# Minibinder substitutions against a G39P domain protein

The target is the replicative helicase inhibitor G39P N-terminal domain-containing protein.

Target sequence: MTEWIETSALVLAKCASNDPWFPNPSQAMVIAWAEIFSTSHLTREDLLAGVTRAYRTEDAGYRPLPASIVKHARAGYFESLADLPDERRESMEDAAHALMEIGIQPPDAHKYVRRIVLGRTPPFQLTTEQDTEFRDILAERQAIKSMPPKPLDVSRAFHRPTPSKASDAQP

Starting binder: SDSASAASQAIAKSILRAVLKMLSTGSGGHNKKVLRFVIQLLRIVIQILRMLGPGADEAAEDARADDDRDDDDRHH

The two are predicted to dock like this:
């Protein structure tokens, strides 16, 4: 709960810095916002970005409620994922598959990778053994991508559709 | 002067640092009002943390974790 009290305080301070009409703080306010954020499944970073998004996209006179901050934080998180470059998306898929290869379930693997790519705190920690295996798999996949393509004749690859005789035909 | 008071003050200092960083990027027209807000907020946070009690898991676990950390002397 201490972490959520701190998070609530930071969010409220950010609201006040954006809104000169923001109400004075109270103990009930700090606790109530902390409780709502503690069940949101969002990080402090997500929630603080949600304040920025709320004040950037809402009309003058907007006064955020904690549920509104959660809504904006969640929307901003998914917008950040949608804006990632294609090469970063490929790296995310490679990393998610590497986590699945070491036994992480697909939903958890994707969640972990999304947090890391956005510079957020991961939802769980890898063991030292898991981390080593994960890095080895990623390095292998990146080495394959970095290899120059062999100088194979593309016309040969597409002009010789004779799969049934591949065992004998090659001199 | 208490360990719980020191932990609460460390949290308050962390919040103040984060807020000052936010203010350095914002407009200056209401900085005094925001600073007053933050001072009141920090007093409230300290009061809440004291009401949660000295059993904040970090402080209580540090005291109890001394049993496990004292094993380091036996390895040296």
């Amino acid at each position: 709960m201490t972490e959520w009290i701190e998070t609530s305080a930071l969010v409220l301070a950010k609201c006040a810095s954006n809104d000169p009409w923001f109400p004075n703080p109270s103990q009930a306010m700090v606790i109530a916002w902390a409780e709502i954020f503690s069940t949101s499944h969002l990080t402090r970073e997500d929630l603080l970005a949600g304040v920025t998004r709320a004040y950037r996209t809402e009309d003058a006179g907007y006064r955020p409620l904690p549920a509104s901050i959660v809504k904006h934080a969640r929307a901003g998180y998914f917008e950040s994922l949608a804006d990632l470059p294609d090469e970063r998306r490929e790296s995310m898929e490679d990393a998610a598959h590497a986590l699945m290869e070491i036994g992480i379930q697909p939903p958890d693997a994707h969640k972990y990778v999304r947090r890391i790519v956005l510079g957020r705190t991961p939802p769980f920690q890898l063991t030292t053994e898991q981390d080593t295996e994960f890095r080895d798999i990623l390095a292998e996949r990146q080495a394959i991508k970095s290899m120059p393509p062999k100088p194979l004749d593309v016309s040969r690859a597409f002009h010789r559709p004779t799969p049934s005789k591949a065992s004998d035909a090659q001199p | 002067s208490d360990s719980a008071s020191a932990a609460s003050q460390a949290i308050a200092k962390s919040i103040l640092r984060a807020v000052l960083k936010m203010l350095s990027t914002g407009s200056g027209g209401h900085n005094k009002k925001v600073l007053r807000f933050v001072i009141q907020l920090l007093r409230i946070v300290i009061q809440i943390l004291r009401m949660l009690g000295p059993g904040a898991d970090e402080a209580a676990e540090d005291a109890r974790a001394d049993d496990d950390r004292d094993d380091d002397d036996r390895h040296h």

All structures and outcomes here are computed, and none is measured.

## Trial 1: glutamate in place of Ala18, alanine in place of Ile44, valine in place of Ile48

Binder Ala18 grazes target Leu10, while both isoleucines contact a target patch around Gln27 and Val30. According to the structural model, these substitutions increase binding, and the variant becomes the incumbent.

Binder Glu18 now rests against target Leu10. Both shortened side chains release target Val30, which binder Val45 picks up, and binder Leu41 gains target Leu12. Less bulk may let the second helix settle better, though no substitution is isolated.

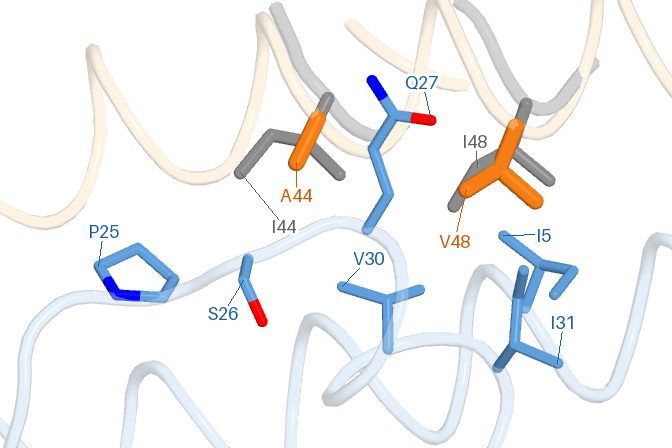
Valine in place of Ile48 and alanine in place of Ile44 near target Gln27 and Val30, with old side chains gray, new ones orange and target residues blue. Dashes in these pictures mark polar contacts in a single prediction; the text follows the consensus of the predictions, so the two can differ.

## Trial 2: lysine in place of Leu41, serine in place of Ala44, histidine in place of Gln47

Binder Leu41 contacts target Ala9, Leu12 and Pro25; the other two meet target Gln27. Predicted association is strongly disfavored relative to the incumbent. No reliable binding arrangement emerges, plausibly because lysine brings charge into a nonpolar patch.

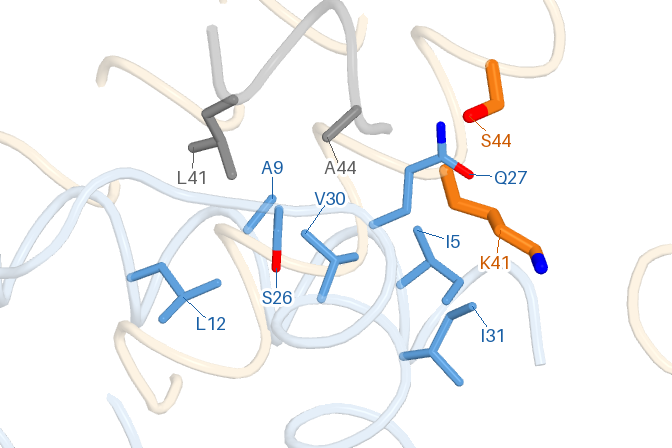
Lysine in place of Leu41 and serine in place of Ala44, overlaid on the incumbent's pose near target Leu12 and Gln27.

## Trial 3: isoleucine in place of Glu18, valine in place of Leu41, serine in place of Val48

The outgoing residues touch target Leu10, Leu12 and Ile31, respectively, among others. These substitutions should make predicted binding much weaker. The model cannot place the binder with confidence. Valine may be too short, and serine too polar, to preserve the hydrophobic packing.

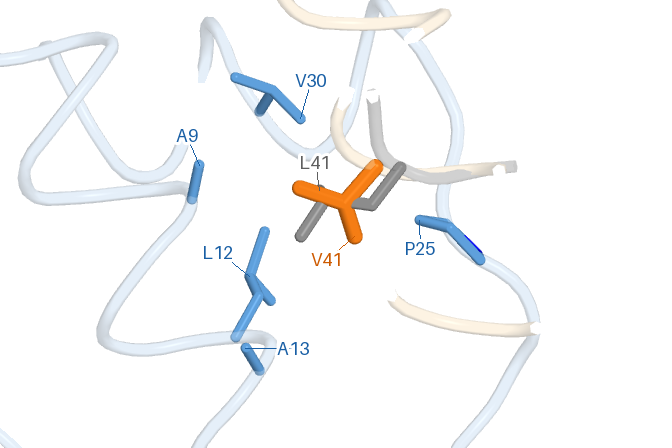
Valine in place of Leu41, near target Ala9, Leu12 and Pro25.

## Trial 4: leucine in place of Ser14, leucine in place of Phe37, threonine in place of Val45

Binder Ser14 hydrogen-bonds to target Glu6, and binder Val45 touches target Val30. The phenylalanine fills a pocket of target Leu12, Ala13, Ala16, Phe22, Asn24 and Pro25. The variant is predicted to engage far less strongly than the incumbent.

The hydrogen bond disappears, binder Thr45 moves to target Ala9, and binder Leu37 keeps only target Ala16 and Asn24. Hydrophobicity alone seems unable to replace the broad ring.

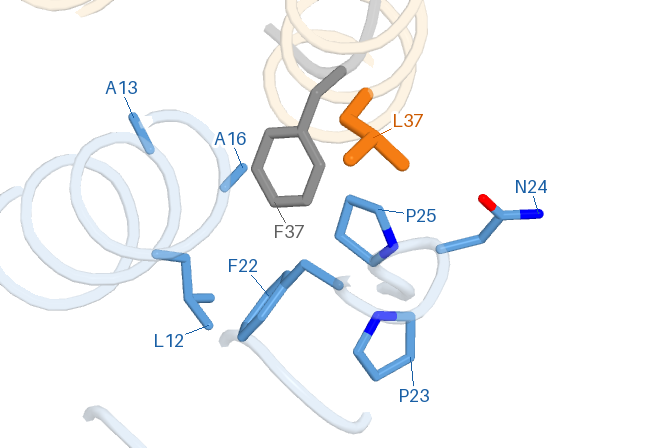
Leucine in place of Phe37, near target Ala16, Phe22 and Asn24.

## Trial 5: arginine in place of Glu18, alanine in place of Leu41, phenylalanine in place of Ala44

The original side chains meet target Leu10, the patch around Leu12, and Ser26 and Gln27, respectively. According to the model, binding decreases sharply. No dependable pose remains; alanine probably leaves a cavity, while phenylalanine may crowd the helix.

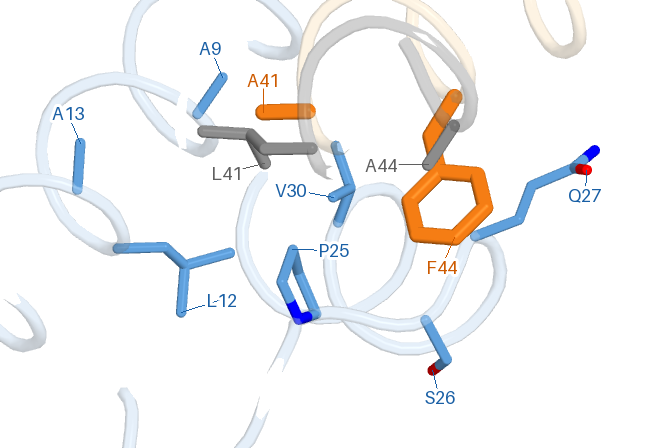
Alanine in place of Leu41 and phenylalanine in place of Ala44, near target Leu12 and Gln27.

## Trial 6: phenylalanine in place of Ile15, leucine in place of His30, leucine in place of Val48

The isoleucine touches target Glu6, Ala9 and Leu10, the histidine hydrogen-bonds to target Ser17's backbone, and the valine contacts target Ile5, Gln27 and Ile31. Modelled association is disfavored relative to the incumbent.

Binder Phe15 loses target Glu6, and binder Leu30 makes no lasting contact. Binder Leu48 gains target Val30 as binder Val45 loses it, which probably does little to offset the missing hydrogen bond.

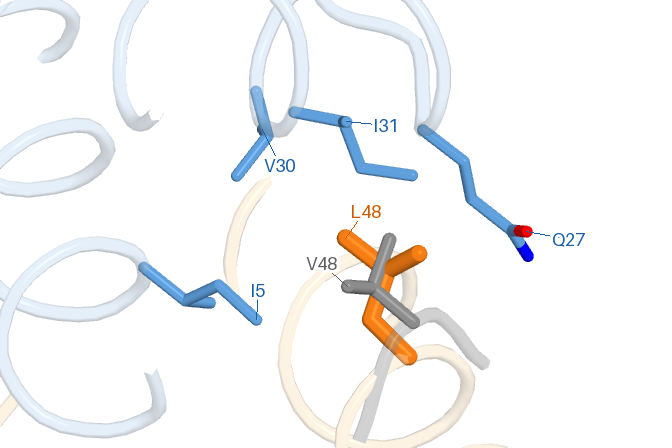
Leucine in place of Val48, near target Ile5, Val30 and Ile31.

## Trial 7: lysine in place of Ser14, aspartate in place of Glu18, asparagine in place of Val19

These first-helix residues respectively bond to target Glu6, rest on target Leu10 and graze target Ala13. The substitutions are expected to make binding much weaker. Binder Lys14 sits near target Arg44, suggesting repulsion, and the shorter aspartate loses steady contact. The asparagine stays marginal.

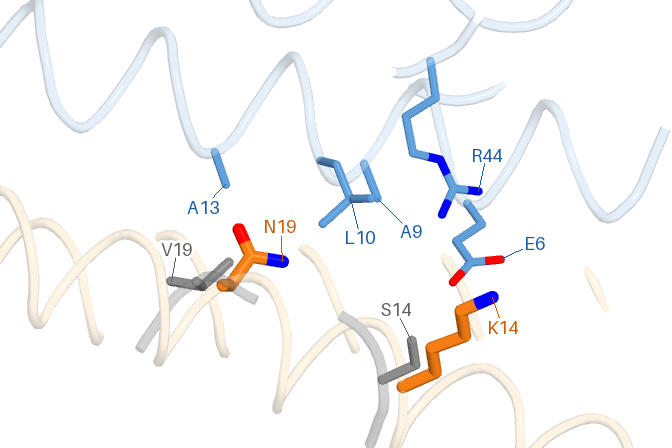
Lysine in place of Ser14 and asparagine in place of Val19, with target Glu6, Ala13 and Arg44.

## Trial 8: aspartate in place of Glu18, tyrosine in place of Gln40, alanine in place of Val45

Binder Gln40 touches target Asn24 and hydrogen-bonds to target Pro25's backbone; the others contact target Leu10 and Val30. In the model, the variant engages far less strongly than the incumbent. Its placement is uncertain, so contacts cannot explain the loss.

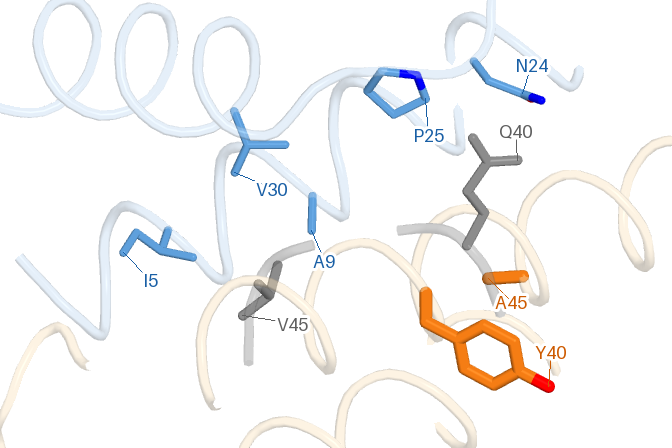
Tyrosine in place of Gln40 and alanine in place of Val45, near target Pro25 and Val30.

## Trial 9: histidine in place of Ile15, methionine in place of Phe37 and Val48

The outgoing residues cover the target's Leu10, Phe22 and Ile31 regions. According to the model, binding decreases greatly. No convincing complex forms, perhaps because flexible methionines and a polar histidine reproduce the original packing poorly.

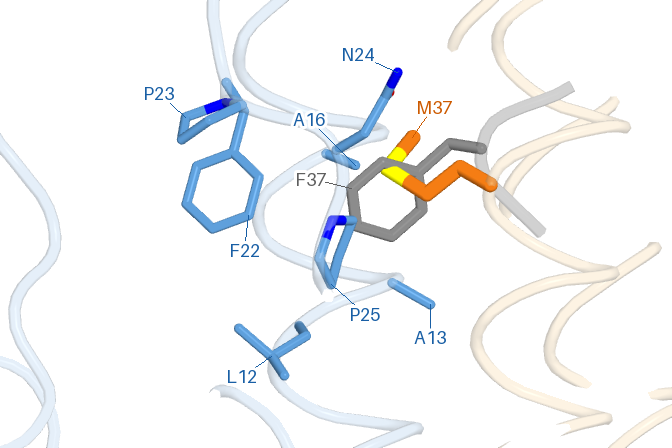
Methionine in place of Phe37, near target Leu12 and Phe22.

## Trial 10: leucine in place of Ser14, histidine in place of Gln40, glutamine in place of Leu52

Binder Ser14 and Gln40 hydrogen-bond to target Glu6 and Pro25, while binder Leu52 covers target Met1 and Ile5. Computed association is heavily disfavored relative to the incumbent. The histidine preserves packing, but both hydrogen bonds vanish and binder Gln52 disengages, losses that probably add up.

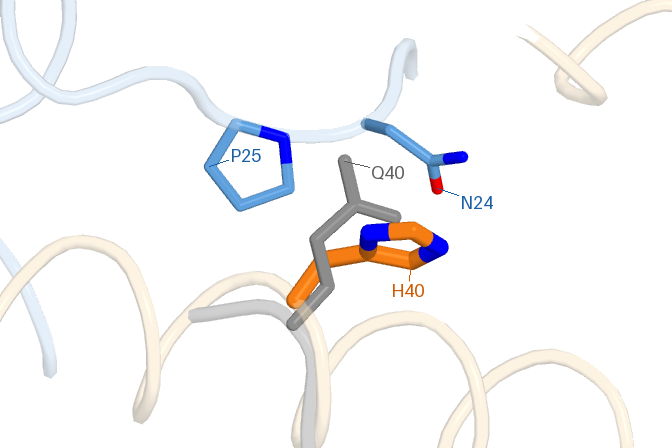
Histidine in place of Gln40, beside target Asn24 and Pro25.

## Trial 11: aspartate in place of Glu18, asparagine in place of Phe37, isoleucine in place of Ala44

The old residues meet the target at Leu10, the Phe22 pocket, and Ser26 and Gln27. Predicted binding becomes much weaker. The binder shifts, and its Asn37 retains only target Ala16 and Pro25. Isoleucine regains its starting contacts, apparently without compensating for the underfilled pocket.

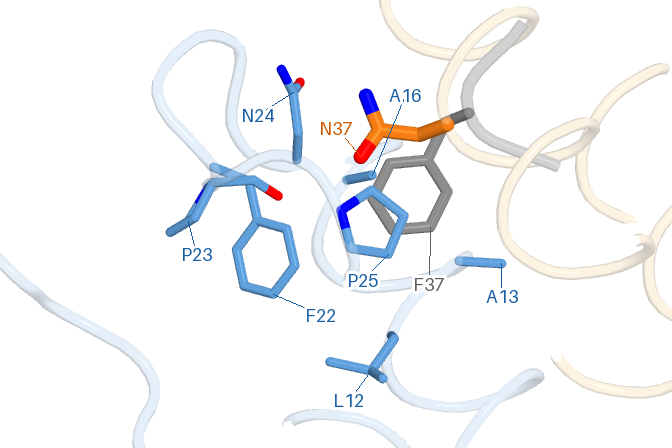
Asparagine in place of Phe37, near target Ala16 and Pro25.

## Trial 12: glycine in place of Ser14, threonine in place of Phe37, alanine in place of Leu52

The replaced residues hold the target at Glu6, the Phe22 pocket, and Met1 and Ile5. The variant is expected to engage far less strongly than the incumbent. Glycine and alanine make no stable contact, and threonine reaches only target Ala16 and Pro25, suggesting too much surface is lost.

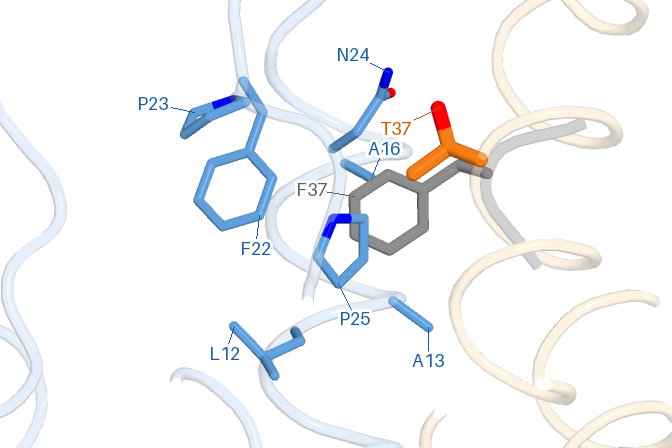
Threonine in place of Phe37, near target Ala16 and Pro25.

## Trial 13: threonine in place of Ile15, serine in place of Phe37, glutamine in place of Ala44

These nonpolar residues lie against target Leu10, Phe22 and Gln27, among others. According to the model, binding decreases steeply. The pose is unresolved, plausibly because polar replacements weaken hydrophobic packing on both helices.

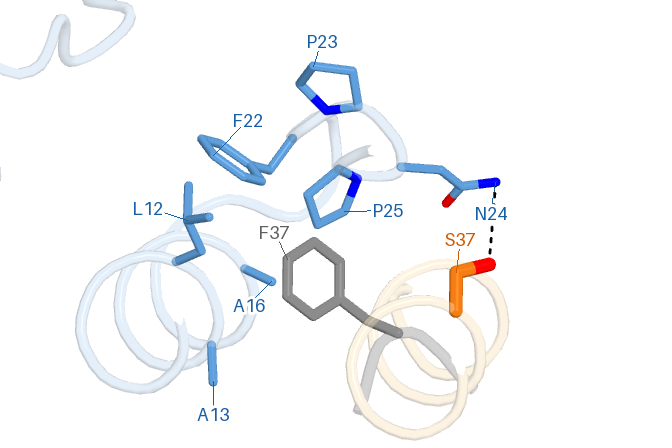
Serine in place of Phe37, near target Leu12 and Phe22.

## Trial 14: valine in place of Ile15, arginine in place of Lys33, glutamate in place of Gln40

The isoleucine contacts target Glu6, Ala9 and Leu10, the lysine grazes target Pro20, and the glutamine bonds to target Pro25. Predicted association is favored over the incumbent, and all three substitutions carry forward.

The pose shifts, with binder Arg33 settling on target Pro20 and binder Met22 gaining target Ser17. Valine keeps target Ala9 and Leu10, and glutamate touches target Pro25 without the hydrogen bond. The added packing may outweigh the losses, which include target Thr2 from binder Ile11, but individual credit is unclear.

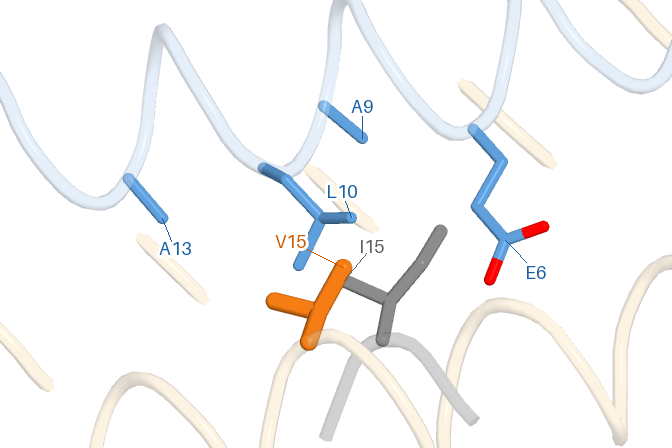
Valine in place of Ile15, near target Glu6, Ala9 and Leu10.

## Trial 15: tyrosine in place of Val38, phenylalanine in place of Val45, asparagine in place of Leu49

Binder Val38 skims target Ala13; the other two share target Ile5. These substitutions should make modelled binding much weaker. No trustworthy pose results; the rings may wedge the surfaces apart while asparagine removes nonpolar cover.

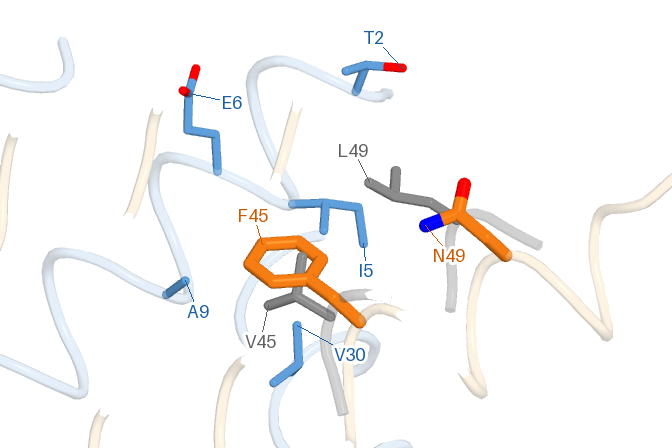
Phenylalanine in place of Val45 and asparagine in place of Leu49, near target Ile5 and Val30.

## Trial 16: aspartate in place of Gly26, alanine in place of Arg74, leucine in place of His75

These binder loop residues have no persistent target contact. The variant is predicted to engage about as strongly as the incumbent, which stays. Although the pose shifts, the replacements also find no steady partner, probably explaining the neutral result.

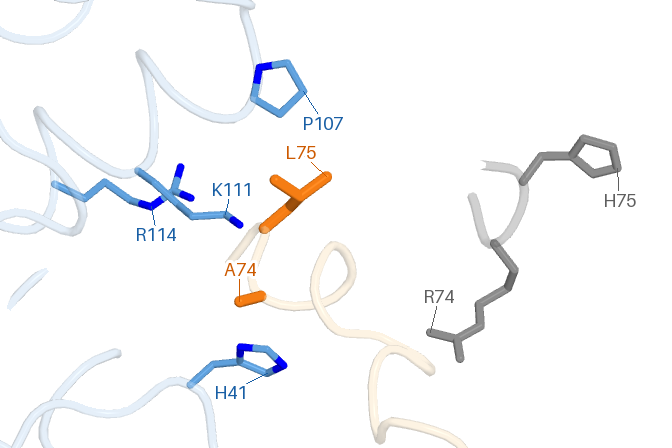
Leucine in place of His75 and alanine in place of Arg74, with the old binder overlaid on the new pose and target Lys111 and Arg114 drawn.

## Trial 17: isoleucine in place of Val19, tyrosine in place of Phe37, asparagine in place of Asp62

The valine grazes target Ala13, the phenylalanine fills its pocket, and the aspartate lacks steady contact. According to the model, binding is essentially unaffected, so the incumbent stays.

Tyrosine keeps most pocket contacts and hydrogen-bonds to target Pro23's backbone, while isoleucine rests on target Ala13. However, the shifted binder loses its hydrogen bond to target Glu6, so gains and losses may cancel.

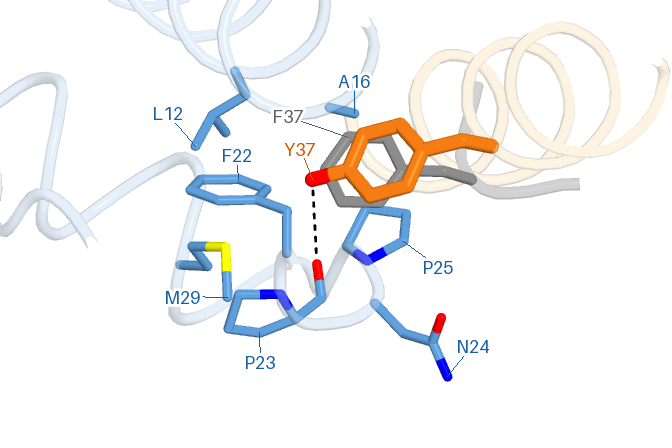
Tyrosine in place of Phe37, near target Phe22, Pro23 and Pro25.

## What the predictions favor

The best design combines the substitutions of trials 1 and 14: SDSASAASQAIAKSVLREVLKMLSTGSGGHNKRVLRFVIELLRAVIQVLRMLGPGADEAAEDARADDDRDDDDRHH

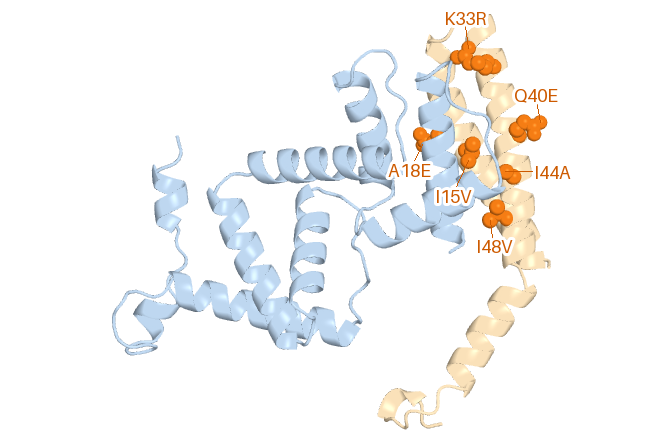
The final complex, with the target pale blue, the binder pale orange and side chains changed from the start as orange spheres.

Because substitutions always come in groups, positional preferences are inferences. The predictions favor a hydrophobic second helix built around an aromatic ring at binder position 37, facing target Ala16, Phe22 and Pro25, and leucine at 41. Compact Ala44, Val45 and Val48 continue that binder face, with Leu49 and Leu52 covering target Ile5.

Around this core, they favor hydrogen bonds from binder Ser14 and His30 to target Glu6 and Ser17, plus packing from binder Val15, Glu18, Met22, Arg33 and Glu40. They disfavor designs with a nonaromatic residue at binder position 37, a shortened or charged one at 41, large rings at 44 or 45, or lysine at 14 near target Arg44.